# Fitting a helical minibinder to a GUN4 domain protein

The target is a GUN4 domain-containing protein from the cyanobacterium Aetokthonos hydrillicola. Its site is a mostly helical surface, where nonpolar side chains lie among charged residues and loops.

Target sequence: MQFATSRYSKLADYLWSGEWKKADDETANLMIQVAGEGSNGYLDQQAIEKFPCSDLRIIDFLWVYASKGYFGFSVQKNIYQSLGGTSKYDEKVWKDFVNRVGWTNKKIYTGSGRTEFTLDSKAEACFPHRIHQYEQQKKLCDFPSLASRLVNCNM

The starting binder has 66 residues and meets the site with two helices: MSEEKKELLKLIDKGFEKAKEFFKKYPDINSPEYKEAERKHDEAGERMIKLLKKMDKKIEEEEKKQ

A model of the two together, with the target as the first chain:
Amino acid sequence: MQFATSRYSKLADYLWSGEWKKADDETANLMIQVAGEGSNGYLDQQAIEKFPCSDLRIIDFLWVYASKGYFGFSVQKNIYQSLGGTSKYDEKVWKDFVNRVGWTNKKIYTGSGRTEFTLDSKAEACFPHRIHQYEQQKKLCDFPSLASRLVNCNM
Amino acid sequence: MSEEKKELLKLIDKGFEKAKEFFKKYPDINSPEYKEAERKHDEAGERMIKLLKKMDKKIEEEEKKQ
Repeated sequence: MQFATSRYSKLADYLWSGEWKKADDETANLMIQVAGEGSNGYLDQQAIEKFPCSDLRIIDFLWVYASKGYFGFSVQKNIYQSLGGTSKYDEKVWKDFVNRVGWTNKKIYTGSGRTEFTLDSKAEACFPHRIHQYEQQKKLCDFPSLASRLVNCNM
Repeated sequence: MSEEKKELLKLIDKGFEKAKEFFKKYPDINSPEYKEAERKHDEAGERMIKLLKKMDKKIEEEEKKQ
């Protein structure tokens, strides 16, 4: 799918101002928008496998740059791989991963600045997160599948 | 792909690993070295935001034509 209509300046504004929760919500909105009219509001396996590498690179870079390496899909993918993560779900690996990045706490977002996420180790590498949550009983984007896509995009 | 998007991707390819290593290179957020590096980092980031806003404006203008 061609990225002719996606706009990144709103995400960048949120990230540069330290509005991490708003940036997280906008990231999910952008990824669903890039997947297009056929997505039904979430990314299925095919949408993830075909997700444009250029859009992933831009989104990830904005997160990595604004957080100086603390947040980003590629940071999360490296952690996931270091725990033994692959494209195949493994319950032990998954539990270790979500604990490591702080996804076991529904109220992990405080969103007020860099100093807060450096003081809360459970928040380290916790963003982006919204795109991997459930909406109306549908997982918006399977993280093991996205991690595999990142590898295929040389990220 | 727009010319601005191609330029952005080239900048990303050049700067990505440096951005990832920032806290490793400057681990003390209270040090003068960190504060100076952060200032330069933020200035480069502002230039990047201007590029992104130019990209968005071109997309908006193209949508109005069609």

None of these binders has been made or tested, so structures and binding effects alike are predictions. Each step applies replacements to the best design so far.

## Step 1: F16Y/K20V/K53R/E63Q

Problem: How would you describe the impact of F16Y/K20V/K53R/E63Q on binding?

Solution: Negligible, by prediction, so the starting design stays. In helix 1, Y16 adds a hydrogen bond to target D60, while V20 only grazes target V64. In helix 2, R53 preserves the salt bridge to target D13, but Q63 loses the one to target R7. Gains and losses may cancel.

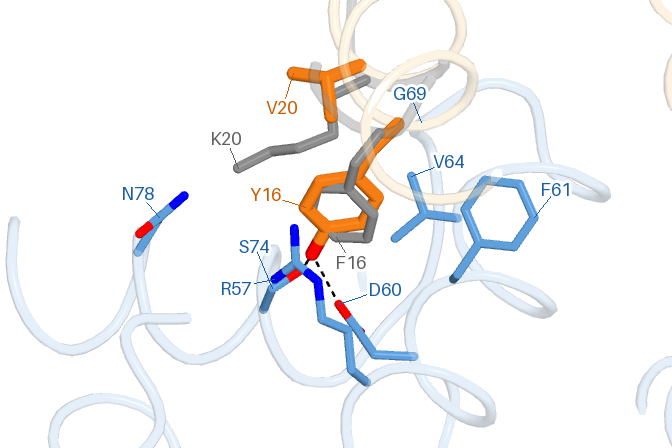
F16Y/K20V near target D60, F61 and V64, with old side chains gray, new ones orange and target residues blue. Here and below, any dashes link polar atoms that lie close in one sampled model; some don't hold up in repeat predictions, and the text doesn't count them.

## Step 2: F23K

Problem: How would you characterise the effect of F23K?

Solution: Neutral: predicted binding is about the same, and F23 stays. This helix 1 position trades packing against target K68 for contacts with target G69 and Y70 and a salt bridge to target E124. Packing lost elsewhere, against target I58 and L62, may offset that.

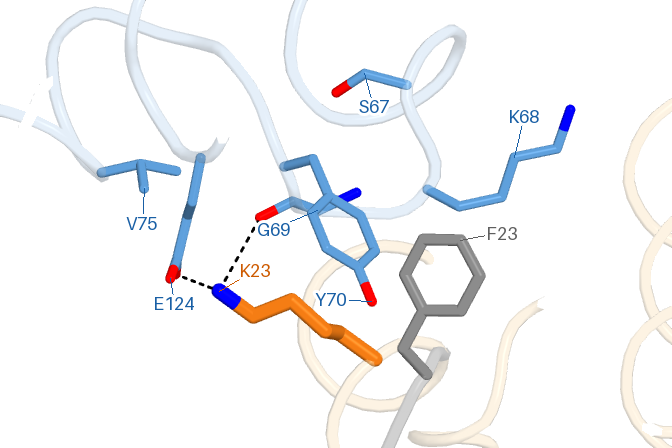
F23K beside target K68, G69, Y70 and E124.

## Step 3: F23H

Problem: Should F23H be avoided?

Solution: No, it boosts predicted binding and is carried forward. Histidine rests against target G69 and Y70, and backbone hydrogen bonds now join binder H23 to target K68 and binder A19 to target G69. The smaller ring may let helix 1 settle closer to this loop.

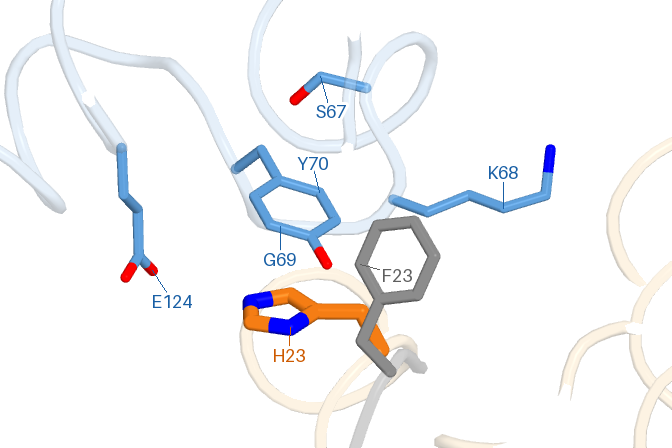
F23H beside target K68, G69 and Y70.

## Step 4: F16Q

Problem: What impact does F16Q have?

Solution: Negligible, the prediction suggests, so it is set aside. Binder F16 lies against target D60, F61 and V64. Glutamine hydrogen-bonds to that aspartate and the target F61 backbone, but binder E38 loses its salt bridge to target K68, perhaps evening the balance.

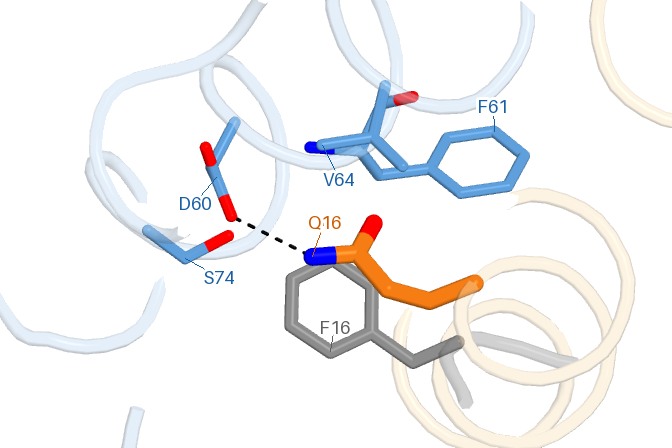
F16Q among target D60, F61, V64 and S74.

## Step 5: F16I

Problem: What is the effect of F16I?

Solution: Neutral: modelled binding hardly moves, and F16 remains. Of the ring's partners, isoleucine keeps only target F61, suggesting that an aromatic side chain is dispensable here.

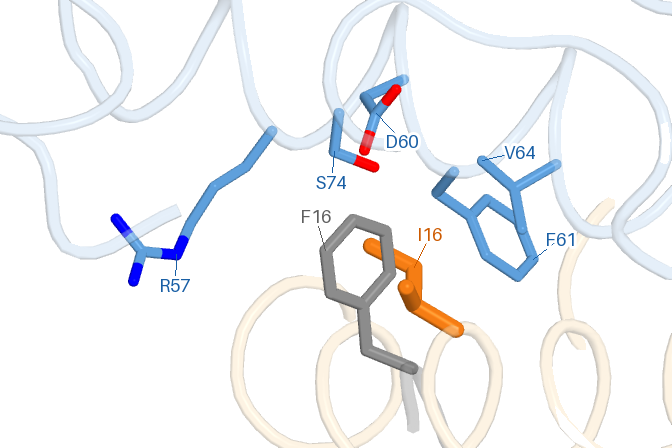
F16I near target D60, F61 and V64.

## Step 6: F16E/L52K

Problem: Should F16E/L52K be avoided?

Solution: Yes, predicted binding drops sharply, and the pair is discarded. Binder E16 puts a negative charge beside target D60. In helix 2, L52 nestles among target Y8, S9, A12 and L62; lysine leaves them for target I58, and the binder shifts. Both repulsion and lost nonpolar packing could contribute.

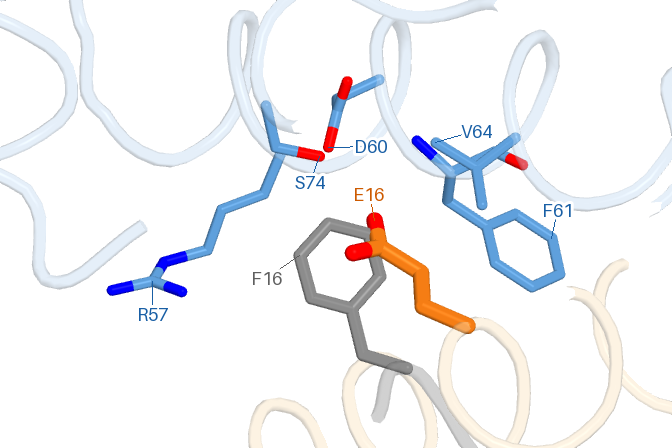
F16E near target D60, F61 and V64.

## Step 7: A19I/G45A/D56W/E63Y

Problem: How would you describe the impact of A19I/G45A/D56W/E63Y?

Solution: Negative, by prediction, so none is kept. Binder I19 and A45 gain packing but lose backbone hydrogen bonds. In helix 2, W56 gives up aspartate's hydrogen bonds to target Y8 and S9, and Y63 loses the salt bridge to target R7. The binder shifts, and extra bulk seems a poor substitute for these polar links.

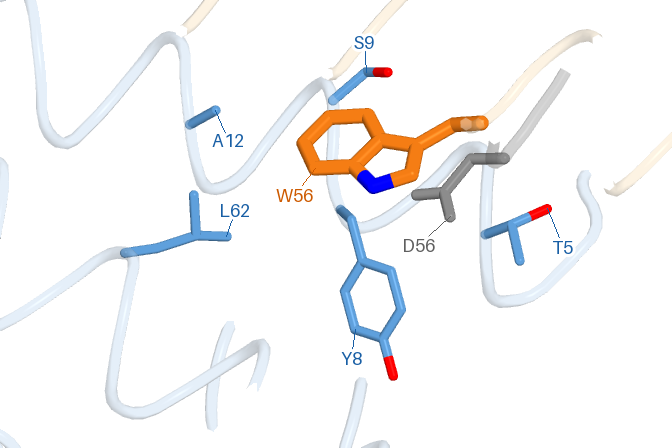
D56W near target Y8, S9, A12 and L62, with the old binder overlaid on the new pose.

## Step 8: D13E/E60D

Problem: How would you characterise the effect of D13E/E60D?

Solution: Neutral: computed binding is essentially unaltered, and neither is adopted. Lengthening binder D13 breaks its salt bridge to target R57, while shortening binder E60 creates one to target R7. One may compensate for the other.

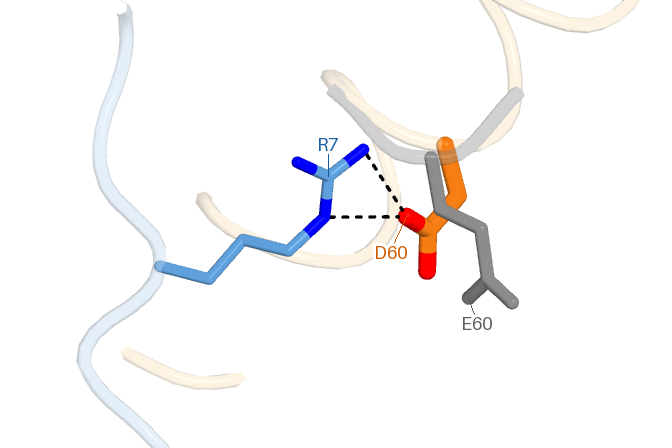
E60D beside target R7.

## Step 9: A19Q/D42S/I59V/E63L

Problem: Should A19Q/D42S/I59V/E63L be avoided?

Solution: Yes, binding is expected to drop, so the set is rejected. Binder Q19 still touches target Y65 but lacks the backbone bond to target G69. Along helix 2, S42 and L63 forfeit salt bridges to target K68 and R7, and V59 loses target T5. The cost may be shared.

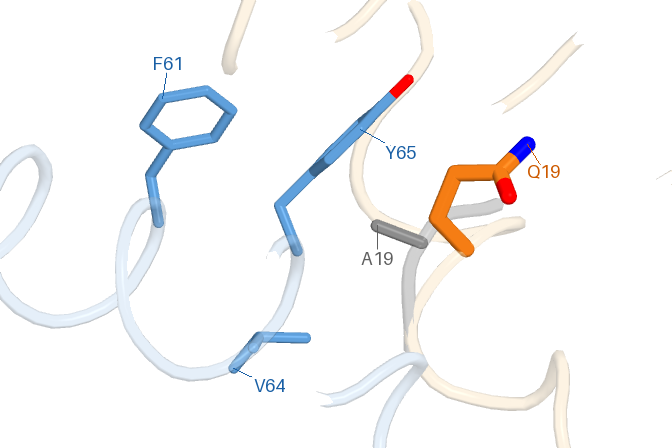
A19Q near target F61, V64 and Y65.

## Step 10: L9F/F22L/L52N/D56A

Problem: What impact does L9F/F22L/L52N/D56A have?

Solution: Strongly negative in the prediction, and nothing carries over. The binder sits differently: its position 9 moves from target S54 and I58 to A12 and W16, and its position 22 leaves target K68. Binder N52 ends up by target D60, while A56 has no lasting partner. Losing both L52 and D56 plausibly unmoors helix 2, though no replacement is isolated.

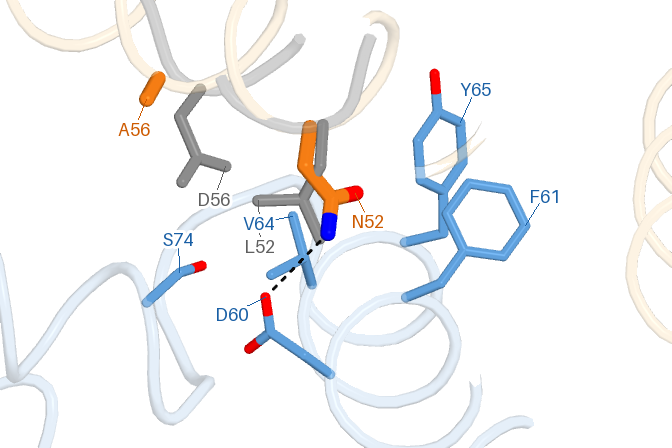
L52N/D56A with target D60, F61 and V64, the old binder overlaid on the new pose.

## Step 11: H41Y/M48A/L52Y/E63T

Problem: What is the effect of H41Y/M48A/L52Y/E63T, all in helix 2?

Solution: Unfavourable: predicted binding suffers badly, and the set is dropped. Binder Y41 preserves histidine's contacts with target Y65 and K68. However, A48 loses target F61 and Y65, T63 loses target R7, and Y52 retains only target Y8. Tyrosine may be too bulky for leucine's niche.

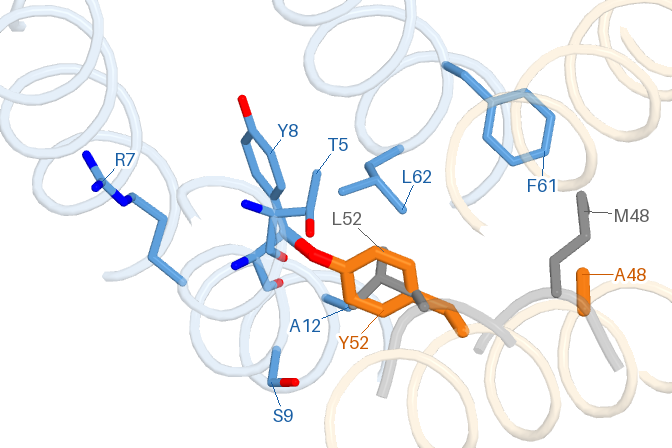
L52Y/M48A near target Y8, S9, F61 and L62.

## Step 12: F16Q/K20L

Problem: Should F16Q/K20L be avoided?

Solution: No, it raises predicted binding and becomes the best design so far. Binder Q16 hydrogen-bonds to target D60 while still touching target F61, and L20 takes over lysine's contact with target V64. Since F16Q alone is neutral, leucine appears to tip the balance here, perhaps by better matching the nonpolar valine.

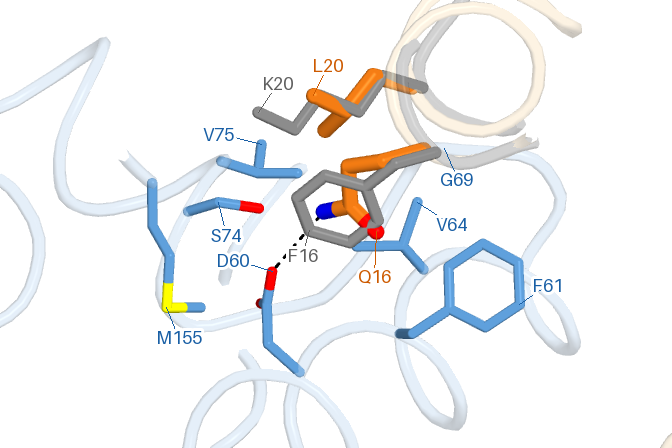
F16Q/K20L near target D60, F61 and V64.

## Step 13: L11F/G15N/L20K/M48A

Problem: How would you describe the impact of L11F/G15N/L20K/M48A?

Solution: Positive, by prediction, and all four are kept. In helix 1, F11 lies against target F61 and Y65, where leucine only brushed the former, while N15 makes little contact. The restored K20 touches target V64 and hydrogen-bonds to target S74. Binder A48 keeps target F61 but loses target W16 and Y65. The new ring may cover for the missing methionine, although credit cannot be assigned individually.

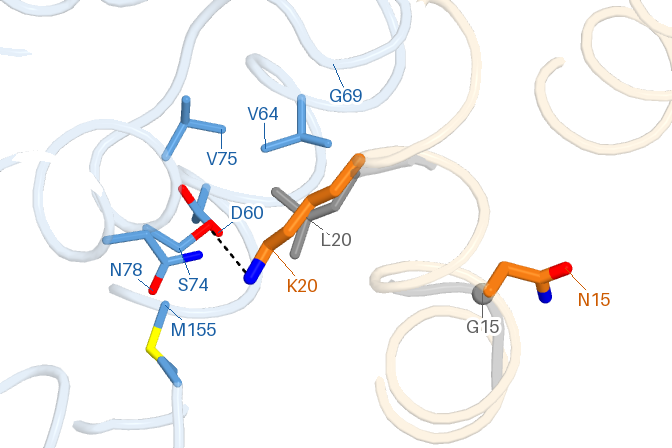
L20K/G15N with target D60, V64 and S74.

## Step 14: F22T/K53L

Problem: How would you characterise the effect of F22T/K53L?

Solution: Unfavourable: modelled binding suffers, so both are declined. Threonine in helix 1 scarcely reaches target K68, which the ring leaned against. Binder L53 exchanges a salt bridge with target D13 for packing against target F3 and Y8. Either loss could matter.

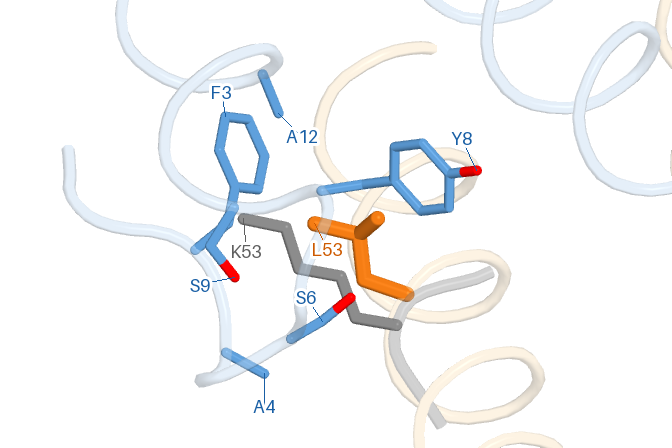
K53L near target F3, Y8 and S9, with the old binder overlaid on the new pose.

## Step 15: K24A

Problem: Should K24A be avoided?

Solution: Not necessarily; it is predicted to be neutral, though it is not adopted. This helix 1 lysine only skims target E124, so there is probably little to lose. Alanine makes no lasting contact, and binder H23 picks up a hydrogen bond to that glutamate.

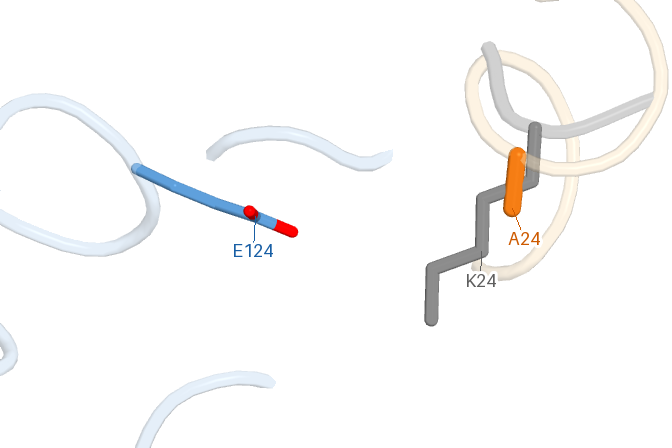
K24A near target E124.

## Step 16: L9P/D13E/F22M/I49L

Problem: What impact does L9P/D13E/F22M/I49L have?

Solution: Strongly negative, according to the prediction, and the set is discarded. Binder P9 loses target S54 and R57, and E13 loses the salt bridge to that arginine. Binder M22 and L49 still touch target K68 and W16, respectively. Proline, which tends to disrupt helices, is the likeliest culprit.

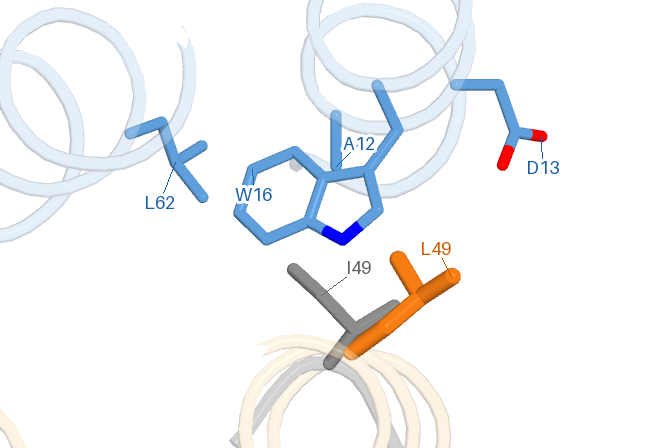
I49L near target A12, D13, W16 and L62.

## Step 17: F11L/Q16F

Problem: What is the effect of F11L/Q16F?

Solution: Unfavourable: predicted binding weakens, so F11 and Q16 stay. Binder L11 loses target F61 and Y65, while F16 packs against target D60 without glutamine's hydrogen bonds. Given the neutral swap in step 4, position 11 may matter more, but the surrounding design has since changed.

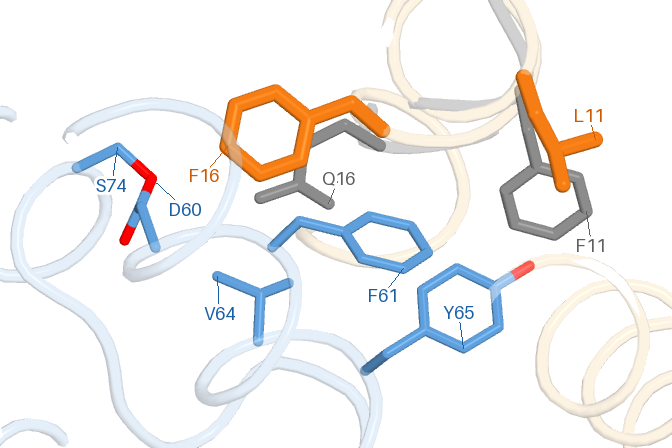
Q16F/F11L near target D60, F61, V64 and Y65.

## What this target wants

The best design overall comes from step 13. It carries L11F/G15N/F16Q/F23H/M48A, has a confidently modelled interface, and is predicted to bind far better than the start.

Final sequence: MSEEKKELLKFIDKNQEKAKEFHKKYPDINSPEYKEAERKHDEAGERAIKLLKKMDKKIEEEEKKQ

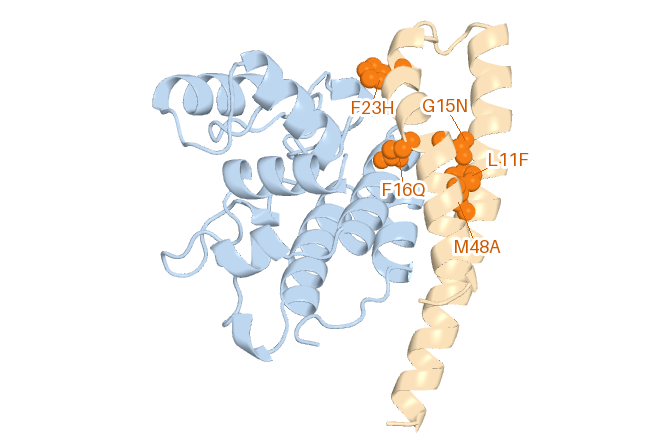
The final complex, with the target pale blue, the binder pale orange and side chains that differ from the start as orange spheres.

On helix 1, the predictions favour nonpolar L8, L9 and I12 along the target helix bearing I58 and F61, plus aromatic F11 against target F61 and Y65. Small A19, aromatic F22 and H23 suit the loop around target K68. Binder position 16 tolerates several uncharged side chains, with glutamine supplying hydrogen bonds to target D60.

On helix 2, they favour leucine at 52 against target Y8 and L62, and aspartate at 56 to hydrogen-bond with target Y8 and S9. Binder D42, K53 and E63 offer opposite charges to target K68, D13 and R7, though the last pairing appears dispensable in step 1.

The predictions argue against proline at binder position 9, negative charge at 16, larger residues at 19, and replacing L52 or D56. Each warning comes from combined replacements, but the most consistent concerns L52: every variant lacking it is predicted to bind far worse.